# Varying a minibinder against a RelE/ParE family toxin

The target is a type II toxin-antitoxin system RelE/ParE family toxin from Parasutterella, possibly a single domain of it.

Target sequence: MDKVKTSLIEAEKGSQLFEIEFANQKALDELVMLPTAIRAKCFYLLERMKVDGPNLGEPFTKKIAGTGSLFEIRAKALEGIGRCIYCVCVQKRIVILHSFVKKTQKTPAKNLEIALKRYKEFINDNY

Starting minibinder: SKEEKRKRIKEHKQKIEDLRVKVKQERERFKPSEEEQLKYLKKLYELAEKFYNKKIKELEEELQ

This is the structural model for those sequences.
Amino acid sequence: MDKVKTSLIEAEKGSQLFEIEFANQKALDELVMLPTAIRAKCFYLLERMKVDGPNLGEPFTKKIAGTGSLFEIRAKALEGIGRCIYCVCVQKRIVILHSFVKKTQKTPAKNLEIALKRYKEFINDNY
Amino acid sequence: SKEEKRKRIKEHKQKIEDLRVKVKQERERFKPSEEEQLKYLKKLYELAEKFYNKKIKELEEELQ
């Protein structure tokens, strides 16, 4: 984080900035429909990933154990805590898979199942 | 079918218009201290419009 300005210069010189995509229309609609402060915080963190790389680290992001490829944004804001599950794909692509408001401290297994299904569908459609 | 693809194009265009309305409504509602949130919301909505425009383009090419 202390190298954000330098990282922008290095990203342009040594590699392209990361780009943000949605896996499908449902993933897009979910993020847009989050409560206002939560979705703003989610997208702030995504924009930071374009410069700082896709794994900002706790408390902002974490790798989801047992998945191999999935990460989760933790967006704490006035309305509560939002979660945004994403993957990092080749060619510096951050692909948003599934967004929701956390109602408990743990991510329910159903939300992980949705994200994994969309991940597999996205990979099959694009690779 | 061509008619189903044209229907989906209309639906995506409606989504784009809804996003633009949302920007107007949110700008009118934000207090000055919330301008940073509005900045990132506008960036999100721009990315969403790009998504729907891409889907529209793909469907239009399939109709040719």

All structures here are modelled, and every statement about binding is a prediction drawn from them, not a measurement.

## Design 1: A48K

With A48K, the minibinder is expected to be a much weaker binder than the starting design. A48, on the binder's second helix, rests against target L28, and with lysine there the model finds no reliable placement. A long, charged side chain probably cannot fit where a methyl group meets a hydrophobic surface.

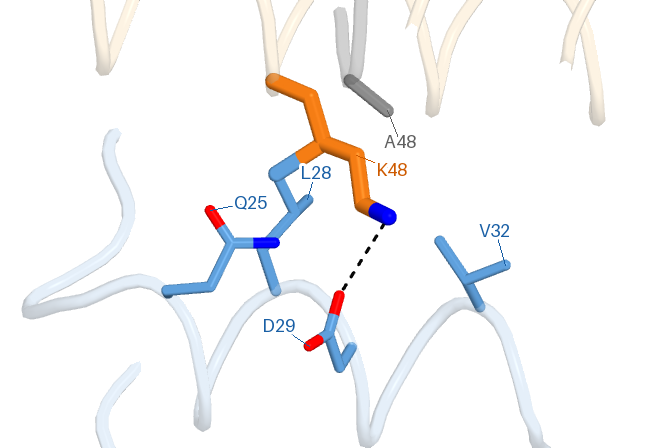
A48K near target Q25, L28, D29 and V32, with the old side chain gray, the new one orange and target residues blue. Here and below, any dashes link polar atoms that lie close in one sampled model; the text follows the consensus of the predictions, so the two can differ.

## Design 2: L19V

L19V is predicted to diminish binding. L19, on the binder's first helix, only grazes target V32, yet the valine variant docks uncertainly. So light a contact explains little; valine's lower helix propensity may contribute.

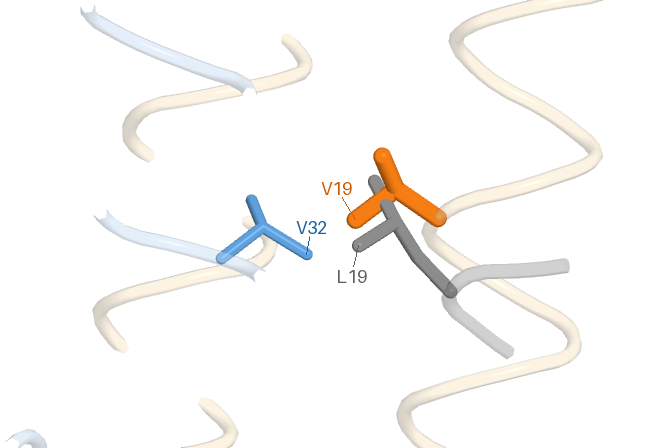
L19V beside target V32.

## Design 3: F51S

The change F51S is expected to reduce affinity. On the second helix, the binder's F51 lies across target F22, N24, Q25 and L28. Small, polar serine presumably leaves this patch uncovered, and no dependable complex emerges.

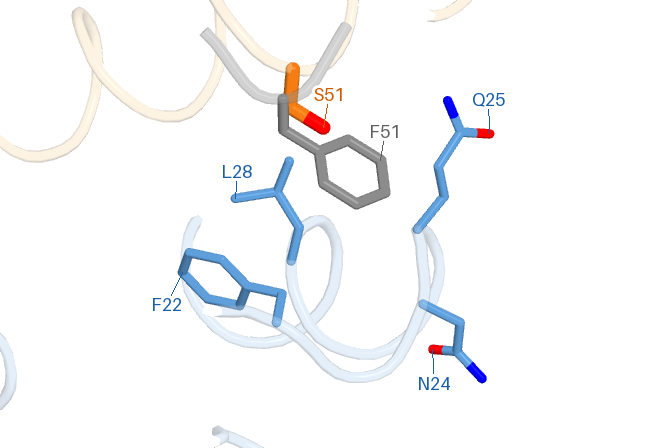
F51S with target F22, N24, Q25 and L28.

## Design 4: K43S + F51L + Y52W

Together, K43S + F51L + Y52W are predicted to destabilize the complex greatly. On the second helix, binder K43 lies along target F43 and E47, while Y52 touches target Q25 and L28 and hydrogen-bonds to D29. The changes shorten the lysine and remove both the ring at 51 and the tyrosine hydroxyl. The variant's placement is uncertain, and no single change can be blamed.

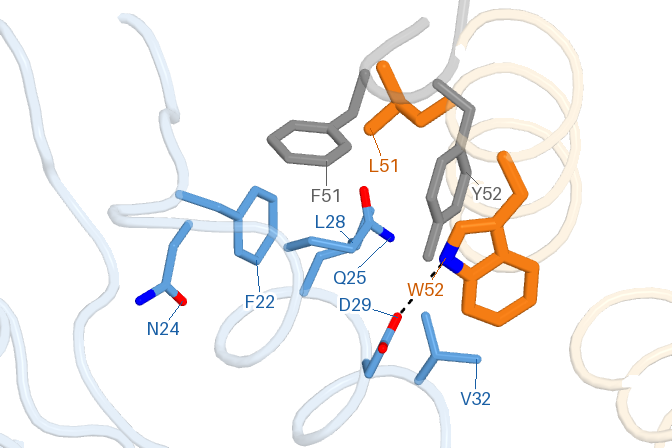
The F51L and Y52W changes among target F22, N24, Q25, L28, D29 and V32.

## Design 5: Q37D + Y40F + A48K

Q37D + Y40F + A48K gives a design far less likely to bind, by the model. Early in the second helix, binder Q37 meets target A37 and A40, and binder Y40 meets target Y44 and E47. The variant has no trustworthy docked structure. Since A48K alone carries a large predicted penalty, little can be learned about the other changes.

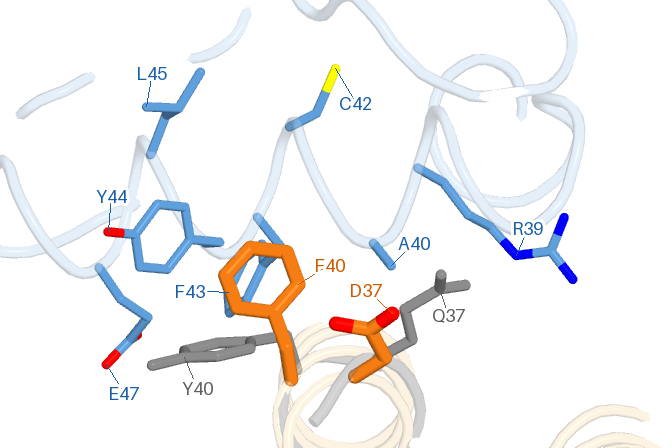
Y40F and Q37D, laid onto the earlier design's pose, near target R39, A40, F43, Y44 and E47.

## Design 6: L47I

L47I is expected to make a weaker binder. The binder's L47 reaches from the second helix to a hydrophobic cluster of target I20, F22 and F43. Isoleucine is just as nonpolar but branches closer to the backbone, and the model cannot settle on a complex. Shape appears to matter here.

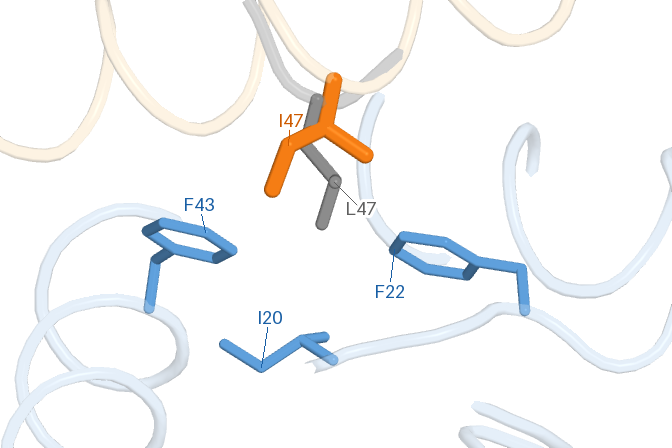
L47I facing target I20, F22 and F43.

## Design 7: L44D + A48I + F51L

The combination L44D + A48I + F51L is predicted to diminish binding sharply. Binder L44, midway along the second helix, nestles among target L31, V32, R39 and F43. Aspartate would bring charge into mostly nonpolar surroundings, isoleucine might crowd target L28, and leucine gives up the ring at 51. Any of these could explain why no convincing complex forms.

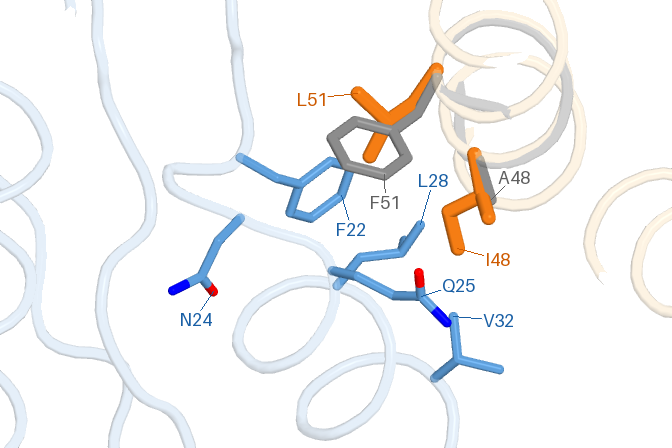
F51L and A48I, laid onto the earlier design's pose, with target F22, N24, Q25, L28 and V32.

## Design 8: Y40K

Y40K is expected to reduce affinity substantially. The binder's tyrosine leans against target Y44 and E47. Lysine could in principle pair with that glutamate, but the model places the variant with little certainty, suggesting that the broad ring is worth more than a possible salt bridge.

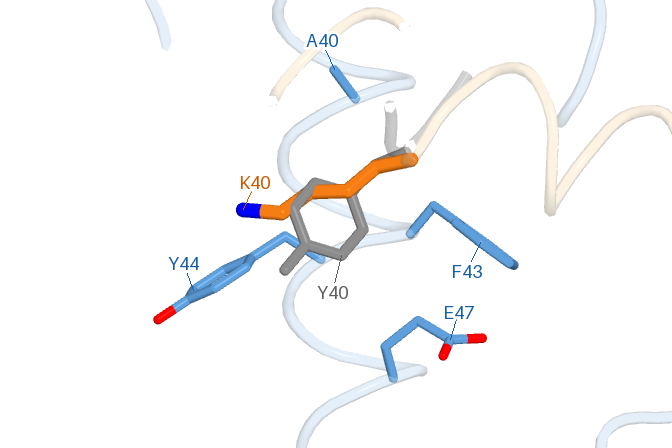
Y40K next to target A40, F43, Y44 and E47.

## Design 9: L41R

By the model, L41R leaves the minibinder much less likely to bind. Binder L41, on the second helix, fits against target R39 and A40. Arginine would replace a compact nonpolar contact with a positive charge beside R39, a plausible reason that no reliable complex is found.

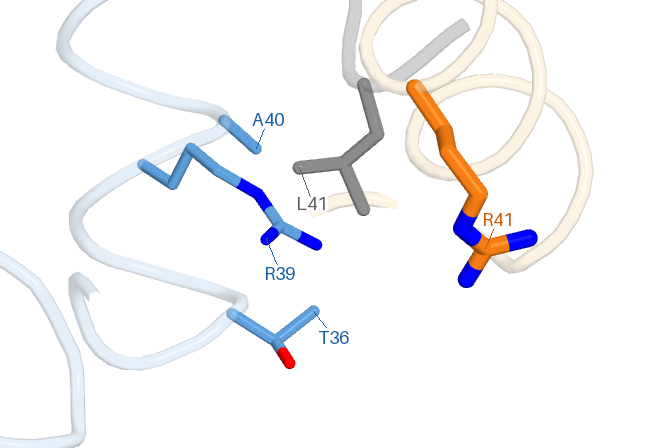
L41R near target T36, R39 and A40.

## Design 10: L44Y

A large destabilization of the complex is predicted for L44Y. The hollow lined by target L31, V32, R39 and F43 accommodates the binder's leucine, whereas the tyrosine variant finds no secure seat. A rigid ring with a polar tip is probably too bulky for it.

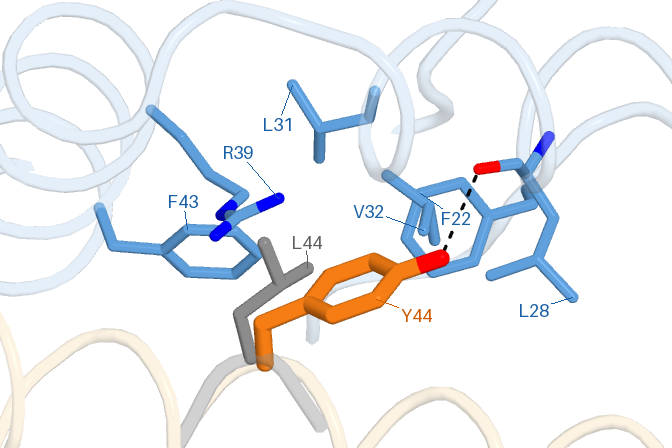
L44Y among target F22, L28, L31, V32, R39 and F43.

## Design 11: F51W

F51W is predicted to boost binding. The binder's tryptophan touches target F22, N24, Q25 and L28, just as phenylalanine does, and its larger ring likely covers them more fully. This agrees with the predicted loss on shrinking the residue to serine. W51 is carried forward in the best design so far.

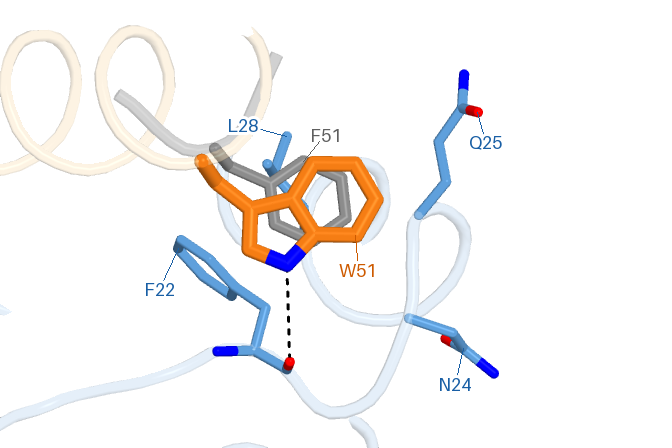
F51W against target F22, N24, Q25 and L28.

## Design 12: K15V + L47I + A48N

With K15V + L47I + A48N, the minibinder is expected to be a far weaker binder than the best design so far. In that design, K15 on the binder's first helix only brushes target Q25 and D29. The variant, which docks uncertainly, loses this charge, repeats the unfavorable L47I and puts a polar amide against target L28. Their separate contributions are unresolved.

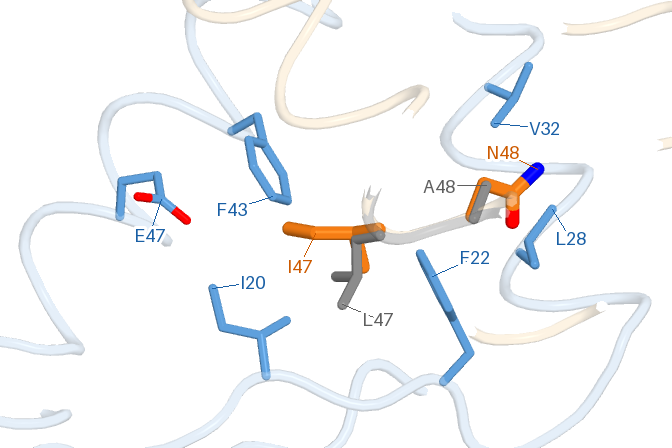
L47I and A48N, laid onto the earlier design's pose, near target I20, F22, L28, V32, F43 and E47.

## Design 13: Y45W

Y45W is predicted to destabilize the complex. On the second helix, binder Y45 hydrogen-bonds to target R39; tryptophan loses that bond and lies against target V32. Binder K22 loses its own contact with V32, while binder K43 gains a salt bridge to target E47. The bulkier ring may disturb its neighbors, but these mixed shifts offer no clear explanation.

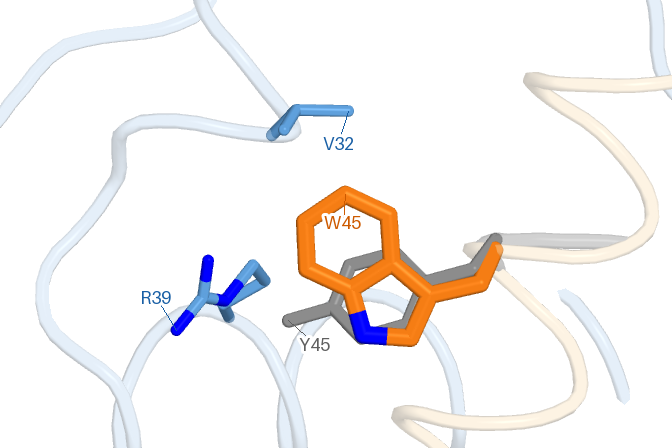
Y45W with target V32 and R39.

## Design 14: K22D

K22D is expected to leave affinity about the same. On the first helix, binder K22 touches target V32 but sits close to the like charge of R39. Aspartate makes no lasting contact with the target, and binder Y45 now meets V32. Relieved repulsion and altered packing may roughly cancel. The best design so far keeps K22.

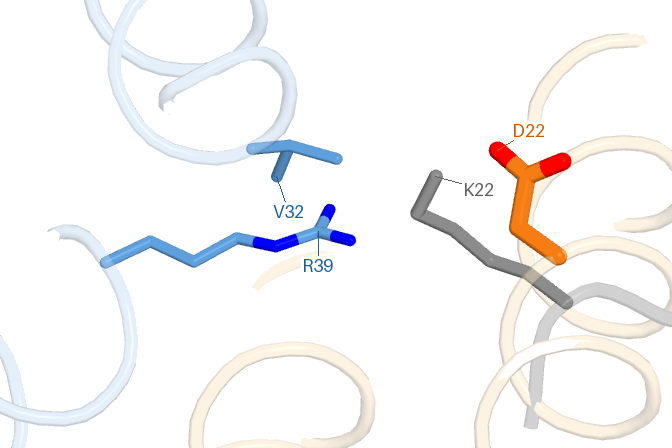
K22D near target V32 and R39.

## Design 15: Q37E

Q37E is expected to enhance affinity. The binder's glutamine touches target A37 and A40, and glutamate keeps only the A40 contact, so the contacts do not explain the gain. A negative charge may suit the neighborhood of target R39, or favor the start of the binder's helix, although no salt bridge with the target appears. E37 joins W51 in the best design so far.

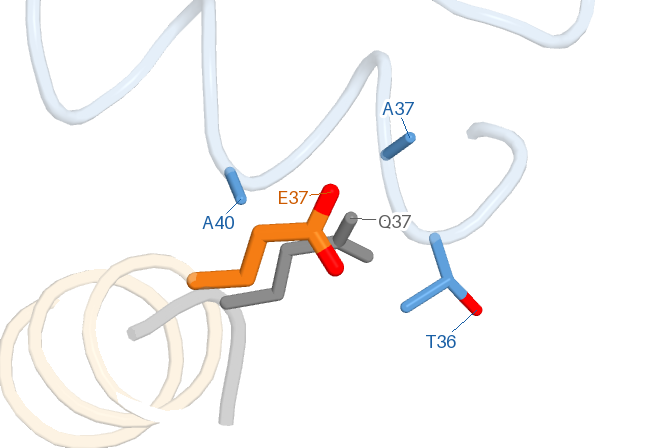
Q37E beside target T36, A37 and A40.

## Design 16: V23L + L41I + Y52V

V23L + L41I + Y52V is predicted to stabilize the complex. Binder position 23, on the first helix, makes no steady target contact with either side chain. I41 keeps leucine's contacts with target R39 and A40. V52 only skims target L28, giving up tyrosine's contact with Q25 and hydrogen bond to D29.

Elsewhere, binder Y40 gains contact with target F43, and binder Y45 trades its hydrogen bond to R39 for contact with V32. Better nonpolar packing may outweigh the lost bonds, but no one change can take the credit. All three are carried forward.

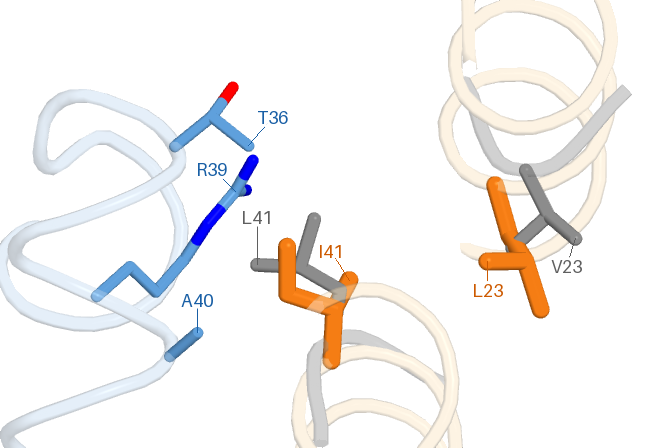
The L41I and V23L changes, with target T36, R39 and A40.

## Design 17: W51Y

By the model, W51Y leaves the minibinder about as likely to bind. In the best design so far, W51 covers target F22, N24, Q25 and L28 and hydrogen-bonds to the backbone of F22. Tyrosine covers the same patch and bonds to the backbone of Q25 instead. Either ring with a polar group seems to serve, and W51 stays.

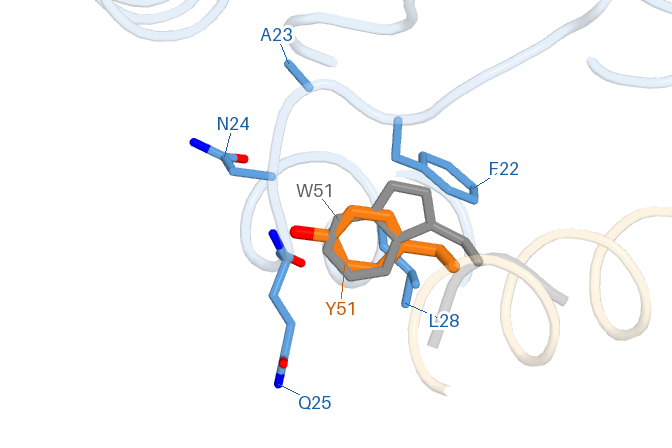
W51Y with target F22, A23, N24, Q25 and L28.

## The best design and what the target favors

The best overall is design 16, which carries V23L + Q37E + L41I + F51W + Y52V. It is expected to be a much stronger binder than the start, and its interface is modelled with confidence.

Final minibinder: SKEEKRKRIKEHKQKIEDLRVKLKQERERFKPSEEEELKYIKKLYELAEKWVNKKIKELEEELQ

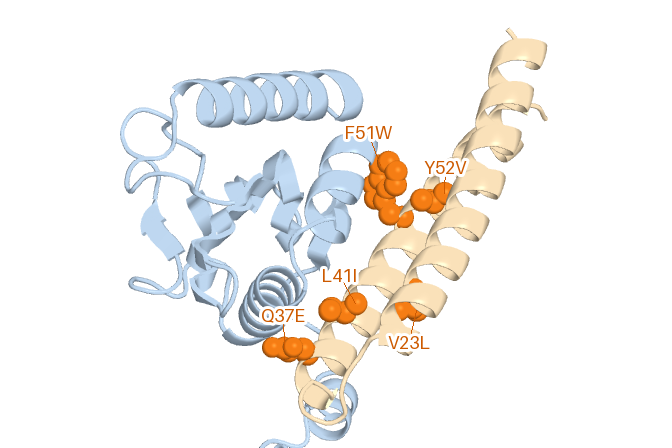
The whole final complex, with the target pale blue, the binder pale orange and side chains that differ from the start as orange spheres.

The predictions favor a largely nonpolar face on the binder's second helix. Leucine suits position 44, among target L31, V32, R39 and F43, and position 47, against target I20, F22 and F43. Alanine suits position 48, opposite target L28. Position 51 favors a large aromatic side chain able to hydrogen-bond to the target backbone, either tryptophan or tyrosine.

Around this core, the model favors glutamate at binder position 37, tyrosine at 40 and 45, and leucine or isoleucine at 41. The hydrogen bonds of the starting Y45 and Y52 appear dispensable. On the first helix, leucine is preferred to valine at 19, and binder K15 and E26 form salt bridges with target D29 and R39, though neither is tested alone.

The predictions argue against lysine at binder positions 40 and 48, arginine at 41, bulkier rings at 44 and 45, isoleucine at 47 and serine at 51. They favor matching the shape of the target's hydrophobic surface closely and keeping added charge at its edge.